The surface covered by the binder comprised a helical stretch and the neighbouring strand and loop residues of a DUF4283 domain-containing protein from Chenopodium quinoa. It combined aliphatic and aromatic side chains with several glutamates. The binder was a 124-residue nanobody. Structures and outcomes alike were computed, and no gain or loss in binding was checked by experiment.

Target sequence: MVFKQTPMWVRLLDVPLKKRSLEVMYDVGEFLGGFIEADESDPLGWRDSLRIKILVDINKPLRRGLFLAMGKNQSRWVDINYERLADF

Starting nanobody sequence: QVQLVESGGSLVQPGGSLRLSCAASGRTRVIKAMGWFRQAPGKEREFVAAISLSDGSTNYADSAKGRFTLSRDNTKNTVYLQMNSLKPDDTAVYYCAASLLSSRSPSPDKYQYWGQGTQVTVSS

The two are predicted to dock like this:
């Protein structure tokens, strides 16, 4: 069996300002399949949503979101948009 | 998970030279820039130099320009700081730092990984 992973840009929607850090983006990217890089033109998503490049396993279902821990036993749902998915 | 290990710190006379090394290990593929900061006792951490690992471009603090040269071993995840014409004011602990961004920023806040430091002492 041959596993195939492909680099993809993804957008993380509505990440709270408190959680917009490169450490959080690295951890999210690792959770999603492997962090590759941040969007250096707007690394913390100030002009738009947070955008990171990750490794995606095309043989597995894609996550549409995740719960981001906020402390004090709270979490927040973050939607994930995969860029250029329609181009495949 | 990136680990940084500095080496090469020593006691030298004014006018002397040292070469510091910083080896990165672990998930080094995600590192886009590496650099050096220094901290003398009672002072804030000061930017020295940084290099983009994507295109090799460098950024030097004014205090380092013309005396220090930052370079990278393209076959290894190692950066070097060649320090020439050393002065007593260069005495400090030198820290290697690595960033997920390639921007070679002088701000410590832009670096996510740090070594434990290596002592450089320039004594007359």
């Amino acid at each position: 069996m041959v596993f195939k992973q492909t680099p993809m840009w993804v957008r993380l929607l509505d990440v709270p300002l408190k959680k917009r850090s490169l450490e959080v983006m690295y951890d999210v990217g690792e959770f999603l399949g492997g962090f590759i890089e941040a969007d250096e033109s707007d690394p913390l998503g100030w002009r738009d949503s947070l955008r990171i490049k990750i490794l995606v396993d095309i043989n597995k279902p894609l996550r549409r979101g995740l719960f981001l821990a906020m402390g004090k036993n709270q979490s927040r749902w973050v939607d994930i948009n995969y860029e250029r998915l329609a181009d495949f | 998970q990136v680990q940084l290990v500095e080496s090469g710190g020593s006691l030298v006379q004014p006018g002397g030279s040292l070469r510091l090394s910083c080896a990165a290990s672990g998930r080094t593929r995600v590192i886009k820039a590496m650099g050096w900061f220094r901290q003398a006792p009672g002072k804030e951490r000061e930017f020295v130099a940084a290099i983009s690992l994507s295109d090799g471009s460098t950024n030097y603090a004014d205090s380092a320009k013309g005396r220090f040269t930052l370079s990278r071993d393209n076959t290894k995840n190692t950066v070097y700081l060649q320090m020439n014409s050393l002065k007593p004011d260069d005495t400090a602990v030198y820290y290697c730092a690595a960033s997920l961004l390639s921007s070679r920023s002088p701000s410590p806040d832009k670096y996510q990984y740090w070594g434990q430091g290596t002592q450089v002492t320039v004594s007359s």

Numbering is sequential along each chain and follows no antibody scheme. In the starting model, Arg27 of CDR1 formed a salt bridge with target Glu30, and Val30 lay against target Tyr26 and Phe35. In CDR3, Leu101 contacted target Leu22, Glu40 and Pro43, Ser102 hydrogen-bonded to target Glu40, and Gln112 rested on target Leu22. All mutations were in the nanobody, and each round was compared with the baseline, the best design up to that point.

## Round 1: position 113

The first mutation was tyrosine 113 to tryptophan, in CDR3, where the tyrosine only grazed target Tyr26. Predicted binding was stronger, and the variant became the baseline. Trp113 packed against Tyr26, probably because its larger ring system reached an aromatic surface that tyrosine could hardly cover.

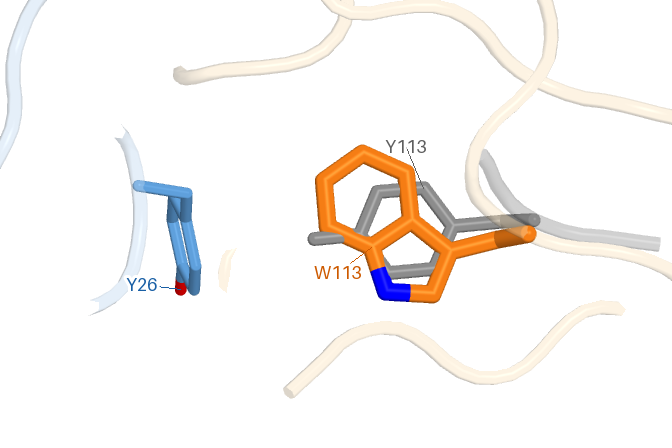
Tyrosine 113 to tryptophan beside target Tyr26, with the old side chain in gray, the new one in orange and target residues in blue. Only one of the repeated predictions is pictured each time, with dashes for its possible hydrogen bonds; the description keeps to bonds found in a majority of the models.

## Round 2: position 113

Tryptophan 113 to leucine replaced the ring resting on target Tyr26. The modelled interaction got weaker, so tryptophan stayed. Leu113 had no lasting contact with the target, and binder Leu100 lost target Leu22, although binder Arg27 picked up target Gly34. Hydrophobicity alone seemed insufficient without the reach of a large ring.

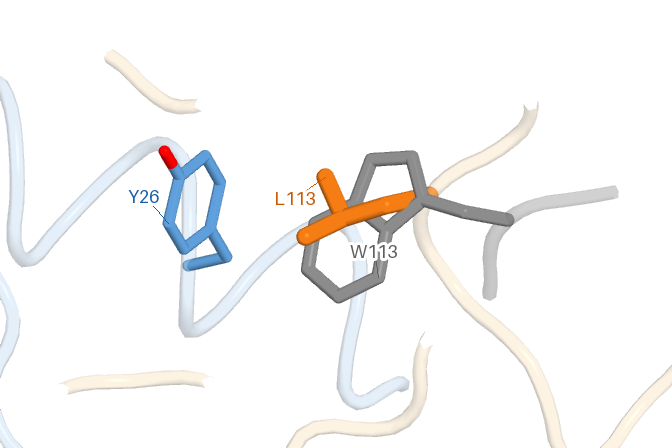
Tryptophan 113 to leucine, with target Tyr26.

## Round 3: position 52

In CDR2, serine 52 to lysine altered a residue with no persistent target contact. Predicted binding was essentially unchanged, and the mutation was not kept. Lysine also stayed clear of the target, so its charge presumably found no partner.

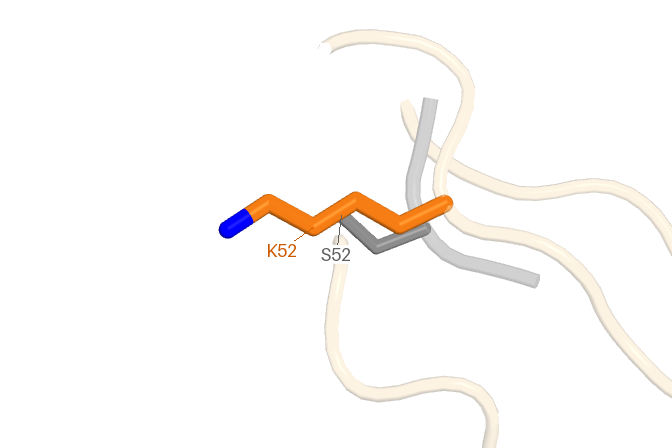
Serine 52 to lysine, with no target residue near enough to be drawn.

## Round 4: positions 100 and 110

Two CDR3 mutations were combined, leucine 100 to phenylalanine and lysine 110 to methionine. Leu100 touched target Leu22, Tyr26 and Phe35, whereas Lys110 had no stable contact. The variant was expected to be a stronger binder, and both mutations entered the baseline.

Phe100 kept the leucine's partners and added target Met25 and Ala38. Met110 reached target Leu22, and binder Arg27 gained a hydrogen bond to target Tyr26. Fuller coverage of the hydrophobic surface was a likely explanation, but the credit could not be divided between the mutations.

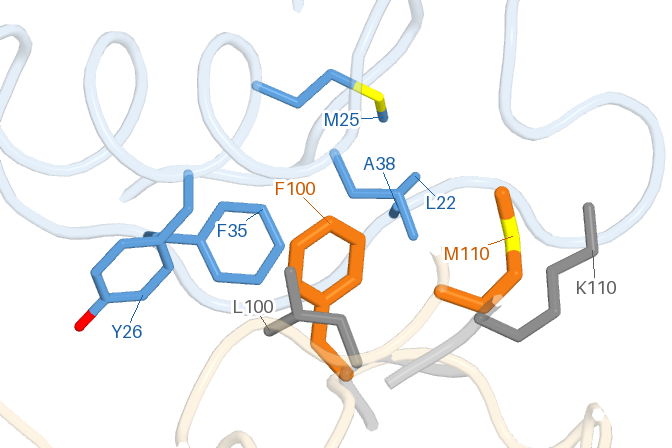
Leucine 100 to phenylalanine and lysine 110 to methionine, with target Leu22, Met25, Tyr26, Phe35 and Ala38.

## Round 5: position 27

Arginine 27 to leucine changed the CDR1 residue that formed a salt bridge with target Glu30 and hydrogen bonds to target Tyr26 and the Phe35 backbone. Predicted binding weakened, and arginine was retained. Leu27 merely brushed Tyr26 and Glu30. With neither a charge nor side-chain hydrogen-bond donors, it could not replace the polar interactions, which probably explained the loss.

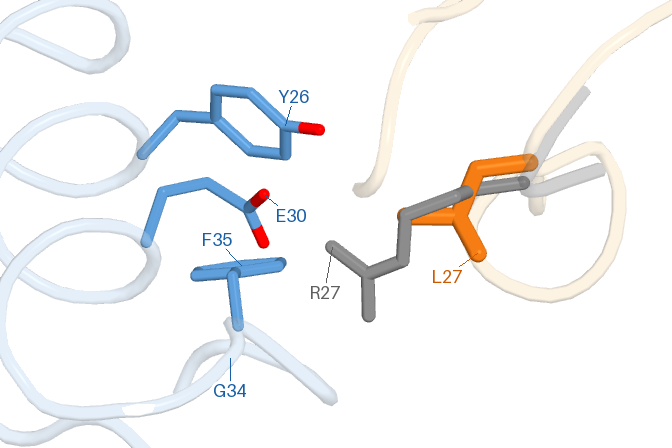
Arginine 27 to leucine, with target Tyr26, Glu30, Gly34 and Phe35.

## Round 6: positions 100 and 109

Phenylalanine 100 to methionine was paired with aspartate 109 to leucine, also in CDR3. Phe100 sat among target Leu22, Met25, Tyr26, Phe35 and Ala38, while Asp109 scarcely met Leu22. The modelled interaction got much weaker, and both mutations were dropped.

Met100 kept Leu22, Tyr26 and Phe35 but lost Met25 and Ala38, and Leu109 made no consistent contact. A flexible chain may have filled the site less well than a ring, although an effect of Leu109 could not be excluded.

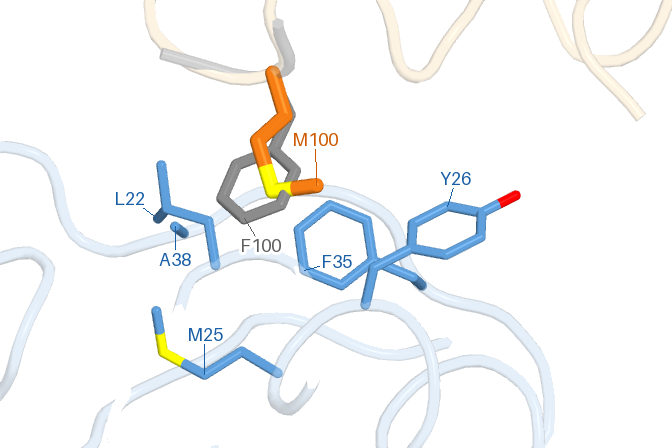
Phenylalanine 100 to methionine, with target Leu22, Met25, Tyr26, Phe35 and Ala38.

## Round 7: position 100

Phenylalanine 100 to glutamate put an acidic side chain in place of the ring contacting target Leu22, Met25, Tyr26, Phe35 and Ala38. This design was expected to be a far weaker binder and was set aside. No reliable bound arrangement emerged, so new contacts could not be assigned. Burying a charge among largely nonpolar residues would probably be costly.

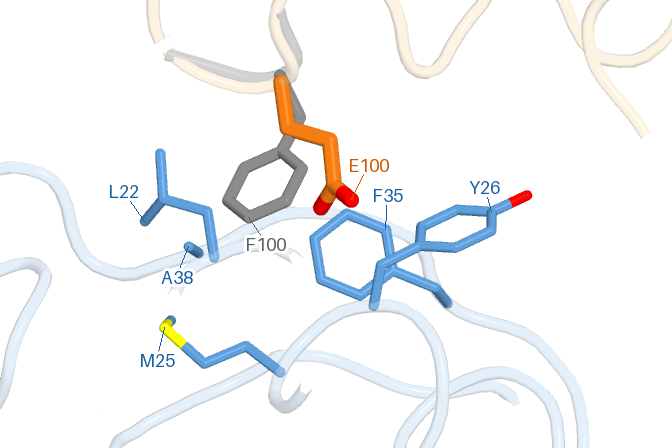
Phenylalanine 100 to glutamate, overlaid on the baseline's pose, with target Leu22, Met25, Tyr26, Phe35 and Ala38.

## Round 8: position 103

The mutation was serine 103 to asparagine, at a CDR3 position in marginal contact with target Glu40. The modelled interaction stayed about the same, and serine remained. Asparagine touched Glu40 just as lightly, suggesting that either small polar residue contributed little.

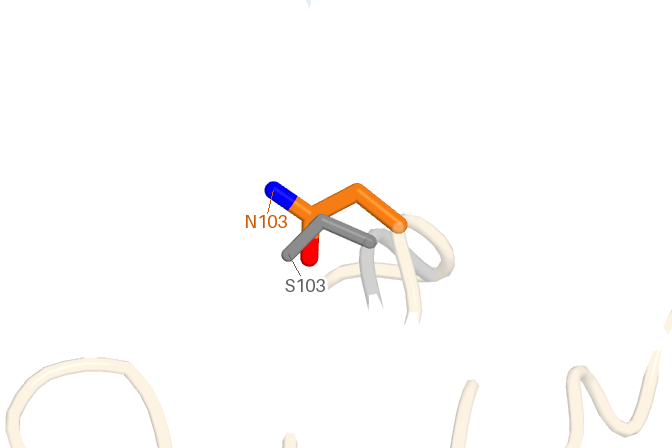
Serine 103 to asparagine, with no target residue close enough to appear.

## Round 9: position 101

Leucine 101 to asparagine changed the CDR3 side chain lying against target Leu22, Glu40 and Pro43. Predicted binding was much weaker, leaving the baseline as it was. The complex could not be modelled with confidence. Asparagine is close to leucine in size but polar, so the loss of nonpolar packing was a plausible cause.

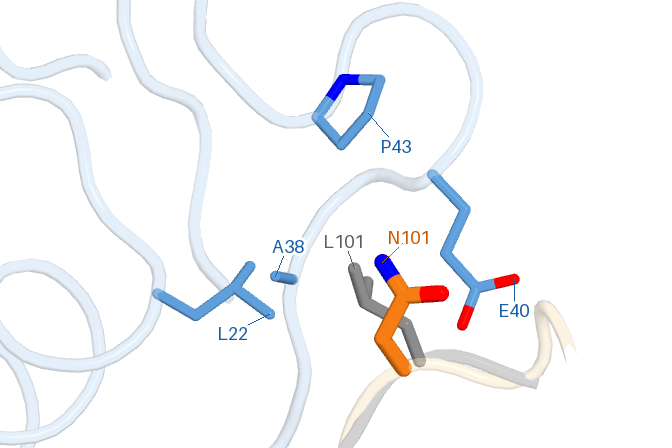
Leucine 101 to asparagine, with target Leu22, Ala38, Glu40 and Pro43.

## Round 10: position 112

Glutamine 112 to leucine altered a CDR3 residue that rested on target Leu22. The modelled interaction got much stronger, and the mutation was carried forward. Leu112 kept Leu22 and extended to target Glu23 and Tyr26. A branched hydrocarbon probably suited this face of the helix better than an amide, which is costly to remove from water unless it finds hydrogen-bond partners.

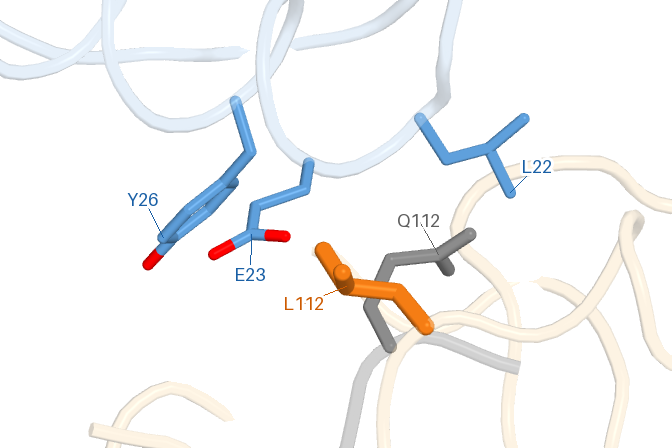
Glutamine 112 to leucine, with target Leu22, Glu23 and Tyr26.

## Round 11: position 100

Phenylalanine 100 to valine shortened the side chain that spanned target Leu22, Met25, Tyr26, Phe35 and Ala38. A weaker binder was expected, and phenylalanine stayed. Val100 reached only Phe35, and the salt bridge between binder Lys32 and target Glu37 disappeared. Valine was nonpolar but apparently too short to fill the site.

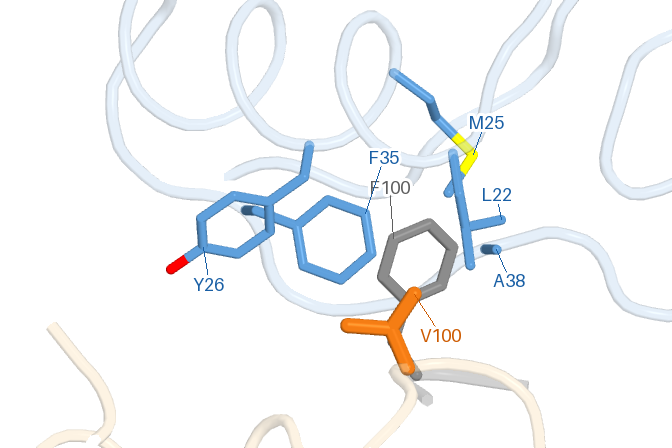
Phenylalanine 100 to valine, with target Leu22, Met25, Tyr26, Phe35 and Ala38.

## Round 12: position 101

Leucine 101 to arginine introduced a positive charge where leucine contacted target Leu22, Glu40 and Pro43. Predicted binding was weaker, so the mutation was not adopted. Arg101 still lay against Leu22 and Pro43, but it lost Glu40 and formed no salt bridge with the nearby acidic residues. Its aliphatic stem may have stood in for leucine only in part.

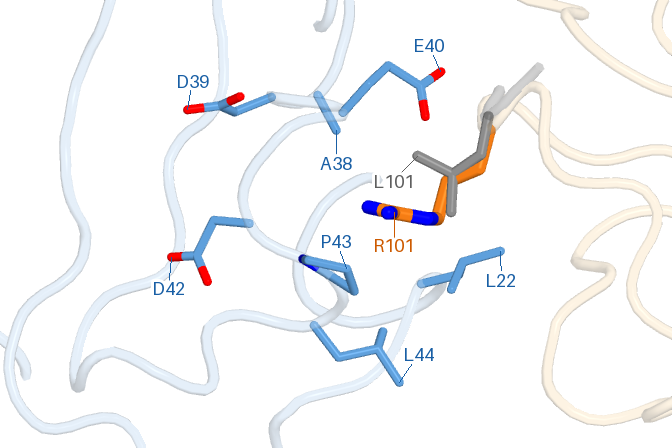
Leucine 101 to arginine, with target Leu22, Ala38, Asp39, Glu40, Asp42, Pro43 and Leu44.

## Round 13: position 100

Phenylalanine 100 to glycine removed the side chain that met target Leu22, Met25, Tyr26, Phe35 and Ala38. The modelled interaction became far weaker, and the variant was discarded. Its placement on the target was too uncertain to interpret. Glycine would be likely to leave the hydrophobic site empty and might also loosen CDR3.

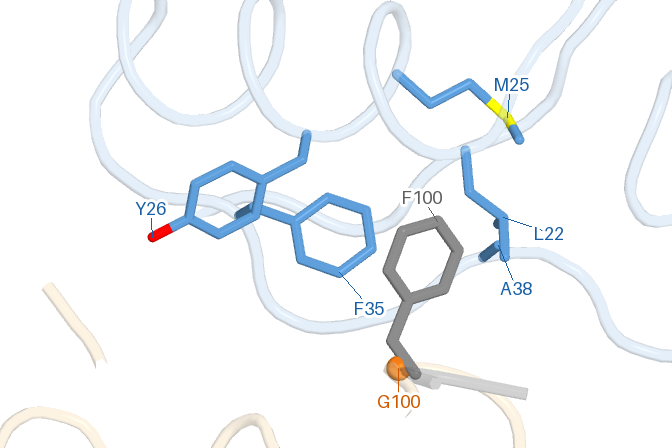
Phenylalanine 100 to glycine, with target Leu22, Met25, Tyr26, Phe35 and Ala38.

## Round 14: position 100

Phenylalanine 100 to tryptophan enlarged the ring set among target Leu22, Met25, Tyr26, Phe35 and Ala38. The variant was expected to be a weaker binder and did not replace the baseline.

Trp100 kept all these partners and added a hydrogen bond to the Leu22 backbone, so its own contacts did not explain the result. Nearby, binder Leu112 lost its contact with target Leu22 while binder Met110 gained one. The bulkier ring may have disturbed the neighbouring packing.

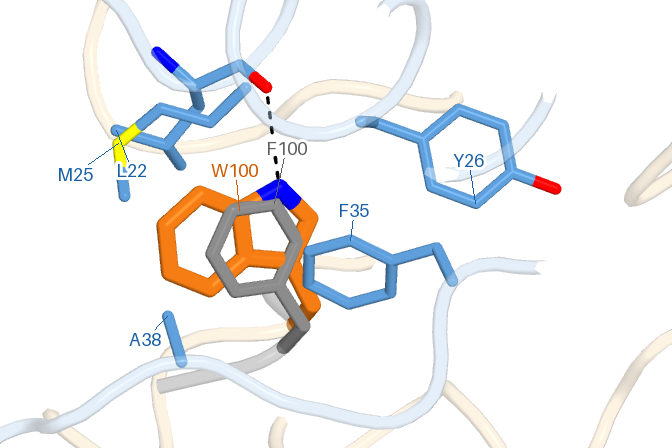
Phenylalanine 100 to tryptophan, with target Leu22, Met25, Tyr26, Phe35 and Ala38.

## Round 15: positions 99 and 101

Serine 99 to threonine accompanied leucine 101 to aspartate, both in CDR3. Ser99 grazed target Leu22, and Leu101 packed against target Leu22, Glu40 and Pro43. Predicted binding was far weaker, and neither mutation was kept.

Thr99 remained marginal, Asp101 had only a faint contact with Pro43, and binder Phe100 lost target Tyr26. A short, charged side chain near acidic Glu40 was the likelier cause, in keeping with the other replacements of Leu101, though the mutations were not tested separately.

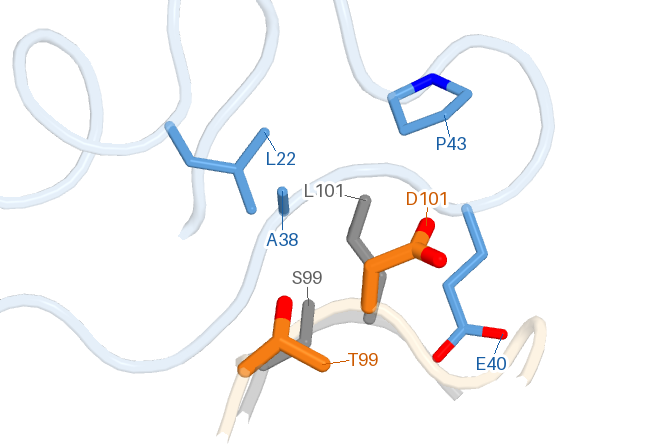
Leucine 101 to aspartate and serine 99 to threonine, with target Leu22, Ala38, Glu40 and Pro43.

## Round 16: position 109

Aspartate 109 to proline changed a residue that only skimmed target Leu22. There was no appreciable change in predicted binding, and aspartate stayed. Proline made the same slight contact, suggesting that neither the charge nor backbone freedom mattered much here.

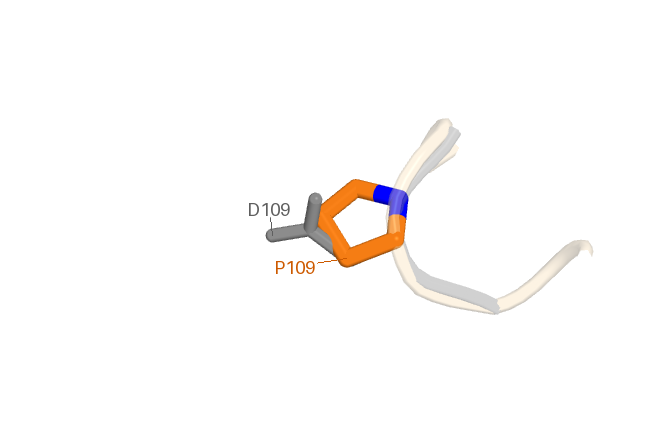
Aspartate 109 to proline, with no target residue within drawing range.

## Round 17: positions 30 and 100

Valine 30 to threonine was combined with phenylalanine 100 to tryptophan. In the baseline, Val30 rested on target Phe35, and Phe100 contacted target Leu22, Met25, Tyr26, Phe35 and Ala38. The modelled interaction got much weaker, and the pair was not retained.

Trp100 and its neighbours behaved as in round 14. Thr30 only brushed target Tyr26, Phe35 and Ile36, and binder Arg27 lost its hydrogen bond to Tyr26. The decline exceeded that with tryptophan alone, suggesting an added cost from placing a hydroxyl against this nonpolar surface.

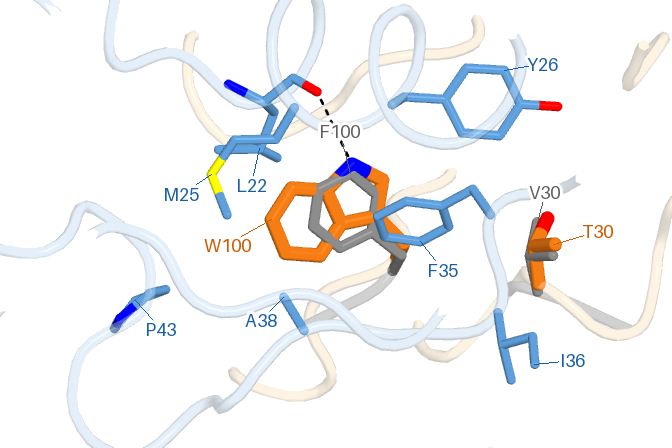
Phenylalanine 100 to tryptophan and valine 30 to threonine, with target Leu22, Met25, Tyr26, Phe35, Ile36, Ala38 and Pro43.

## Round 18: position 30

Valine 30 to isoleucine lengthened the CDR1 side chain touching target Phe35. The design was expected to bind about as well as the baseline, which was kept. Ile30 packed against target Tyr26 and Ile36 instead. Binder Gln1 gained a backbone hydrogen bond to Tyr26, while binder Phe100 lost contact with that residue, so gains and losses may have balanced.

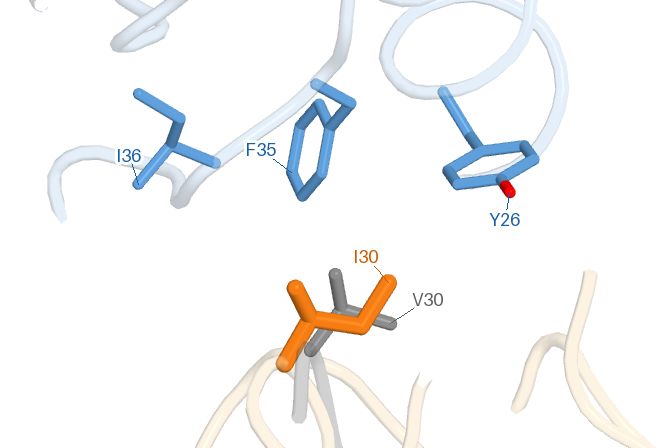
Valine 30 to isoleucine, with target Tyr26, Phe35 and Ile36.

## Round 19: positions 102 and 109

Serine 102 to glutamate was made together with aspartate 109 to glutamate. Ser102 hydrogen-bonded to target Glu40 through both backbone and side chain, and Asp109 lightly touched target Leu22. Predicted binding held level, and neither mutation was adopted. Glu102 kept only the backbone bond, and Glu109 remained peripheral. The serine hydroxyl therefore seemed dispensable, at least in this combination.

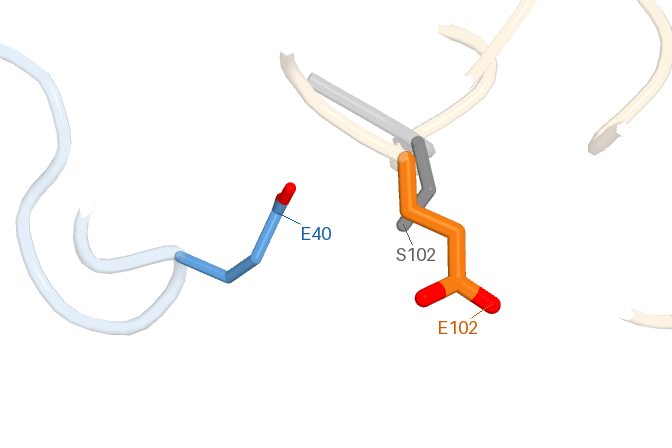
Serine 102 to glutamate, with target Glu40.

## The resulting design and the target's preferences

The best design was the baseline from round 10, carrying tyrosine 113 to tryptophan, leucine 100 to phenylalanine, lysine 110 to methionine and glutamine 112 to leucine. Its predicted binding was much stronger than that of the starting nanobody, and its interface was modelled with confidence. In this model, Met110 lay against target Leu44 rather than Leu22.

Final nanobody sequence: QVQLVESGGSLVQPGGSLRLSCAASGRTRVIKAMGWFRQAPGKEREFVAAISLSDGSTNYADSAKGRFTLSRDNTKNTVYLQMNSLKPDDTAVYYCAASFLSSRSPSPDMYLWWGQGTQVTVSS

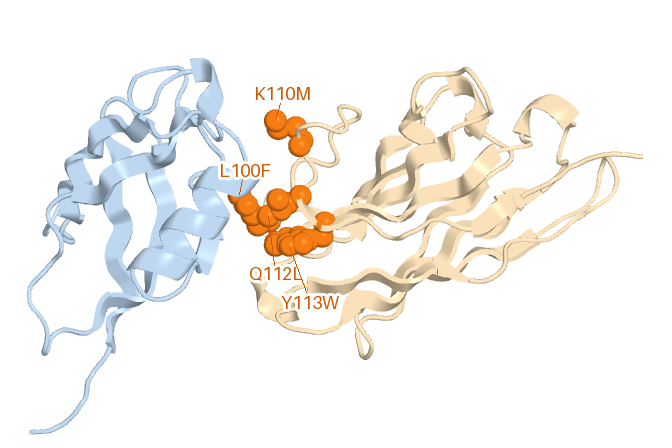
The whole final complex, with the target in pale blue, the binder in pale orange and the side chains that differ from the start as orange spheres.

The predictions favored close nonpolar coverage of target Leu22, Tyr26 and Phe35, chiefly by CDR3. At binder position 100 they favored phenylalanine, which also reached target Met25 and Ala38. Leucine was preferred at 101, against target Leu22 and Pro43, and at 112, along the helix. Tryptophan at 113 covered target Tyr26, and valine or isoleucine suited position 30. Methionine at 110 was part of a favorable pair, but its own contribution was not isolated.

Around this core, the predictions favored arginine at binder position 27, opposite target Glu30. The model also retained the salt bridge from binder Lys32 to target Glu37 and the backbone hydrogen bond from position 102 to target Glu40. The changes tried at 52 and 103, and proline at 109, made little difference. The predictions argued against a smaller, bulkier or charged residue at 100, a polar or charged residue at 101, and leucine at 27 or 113.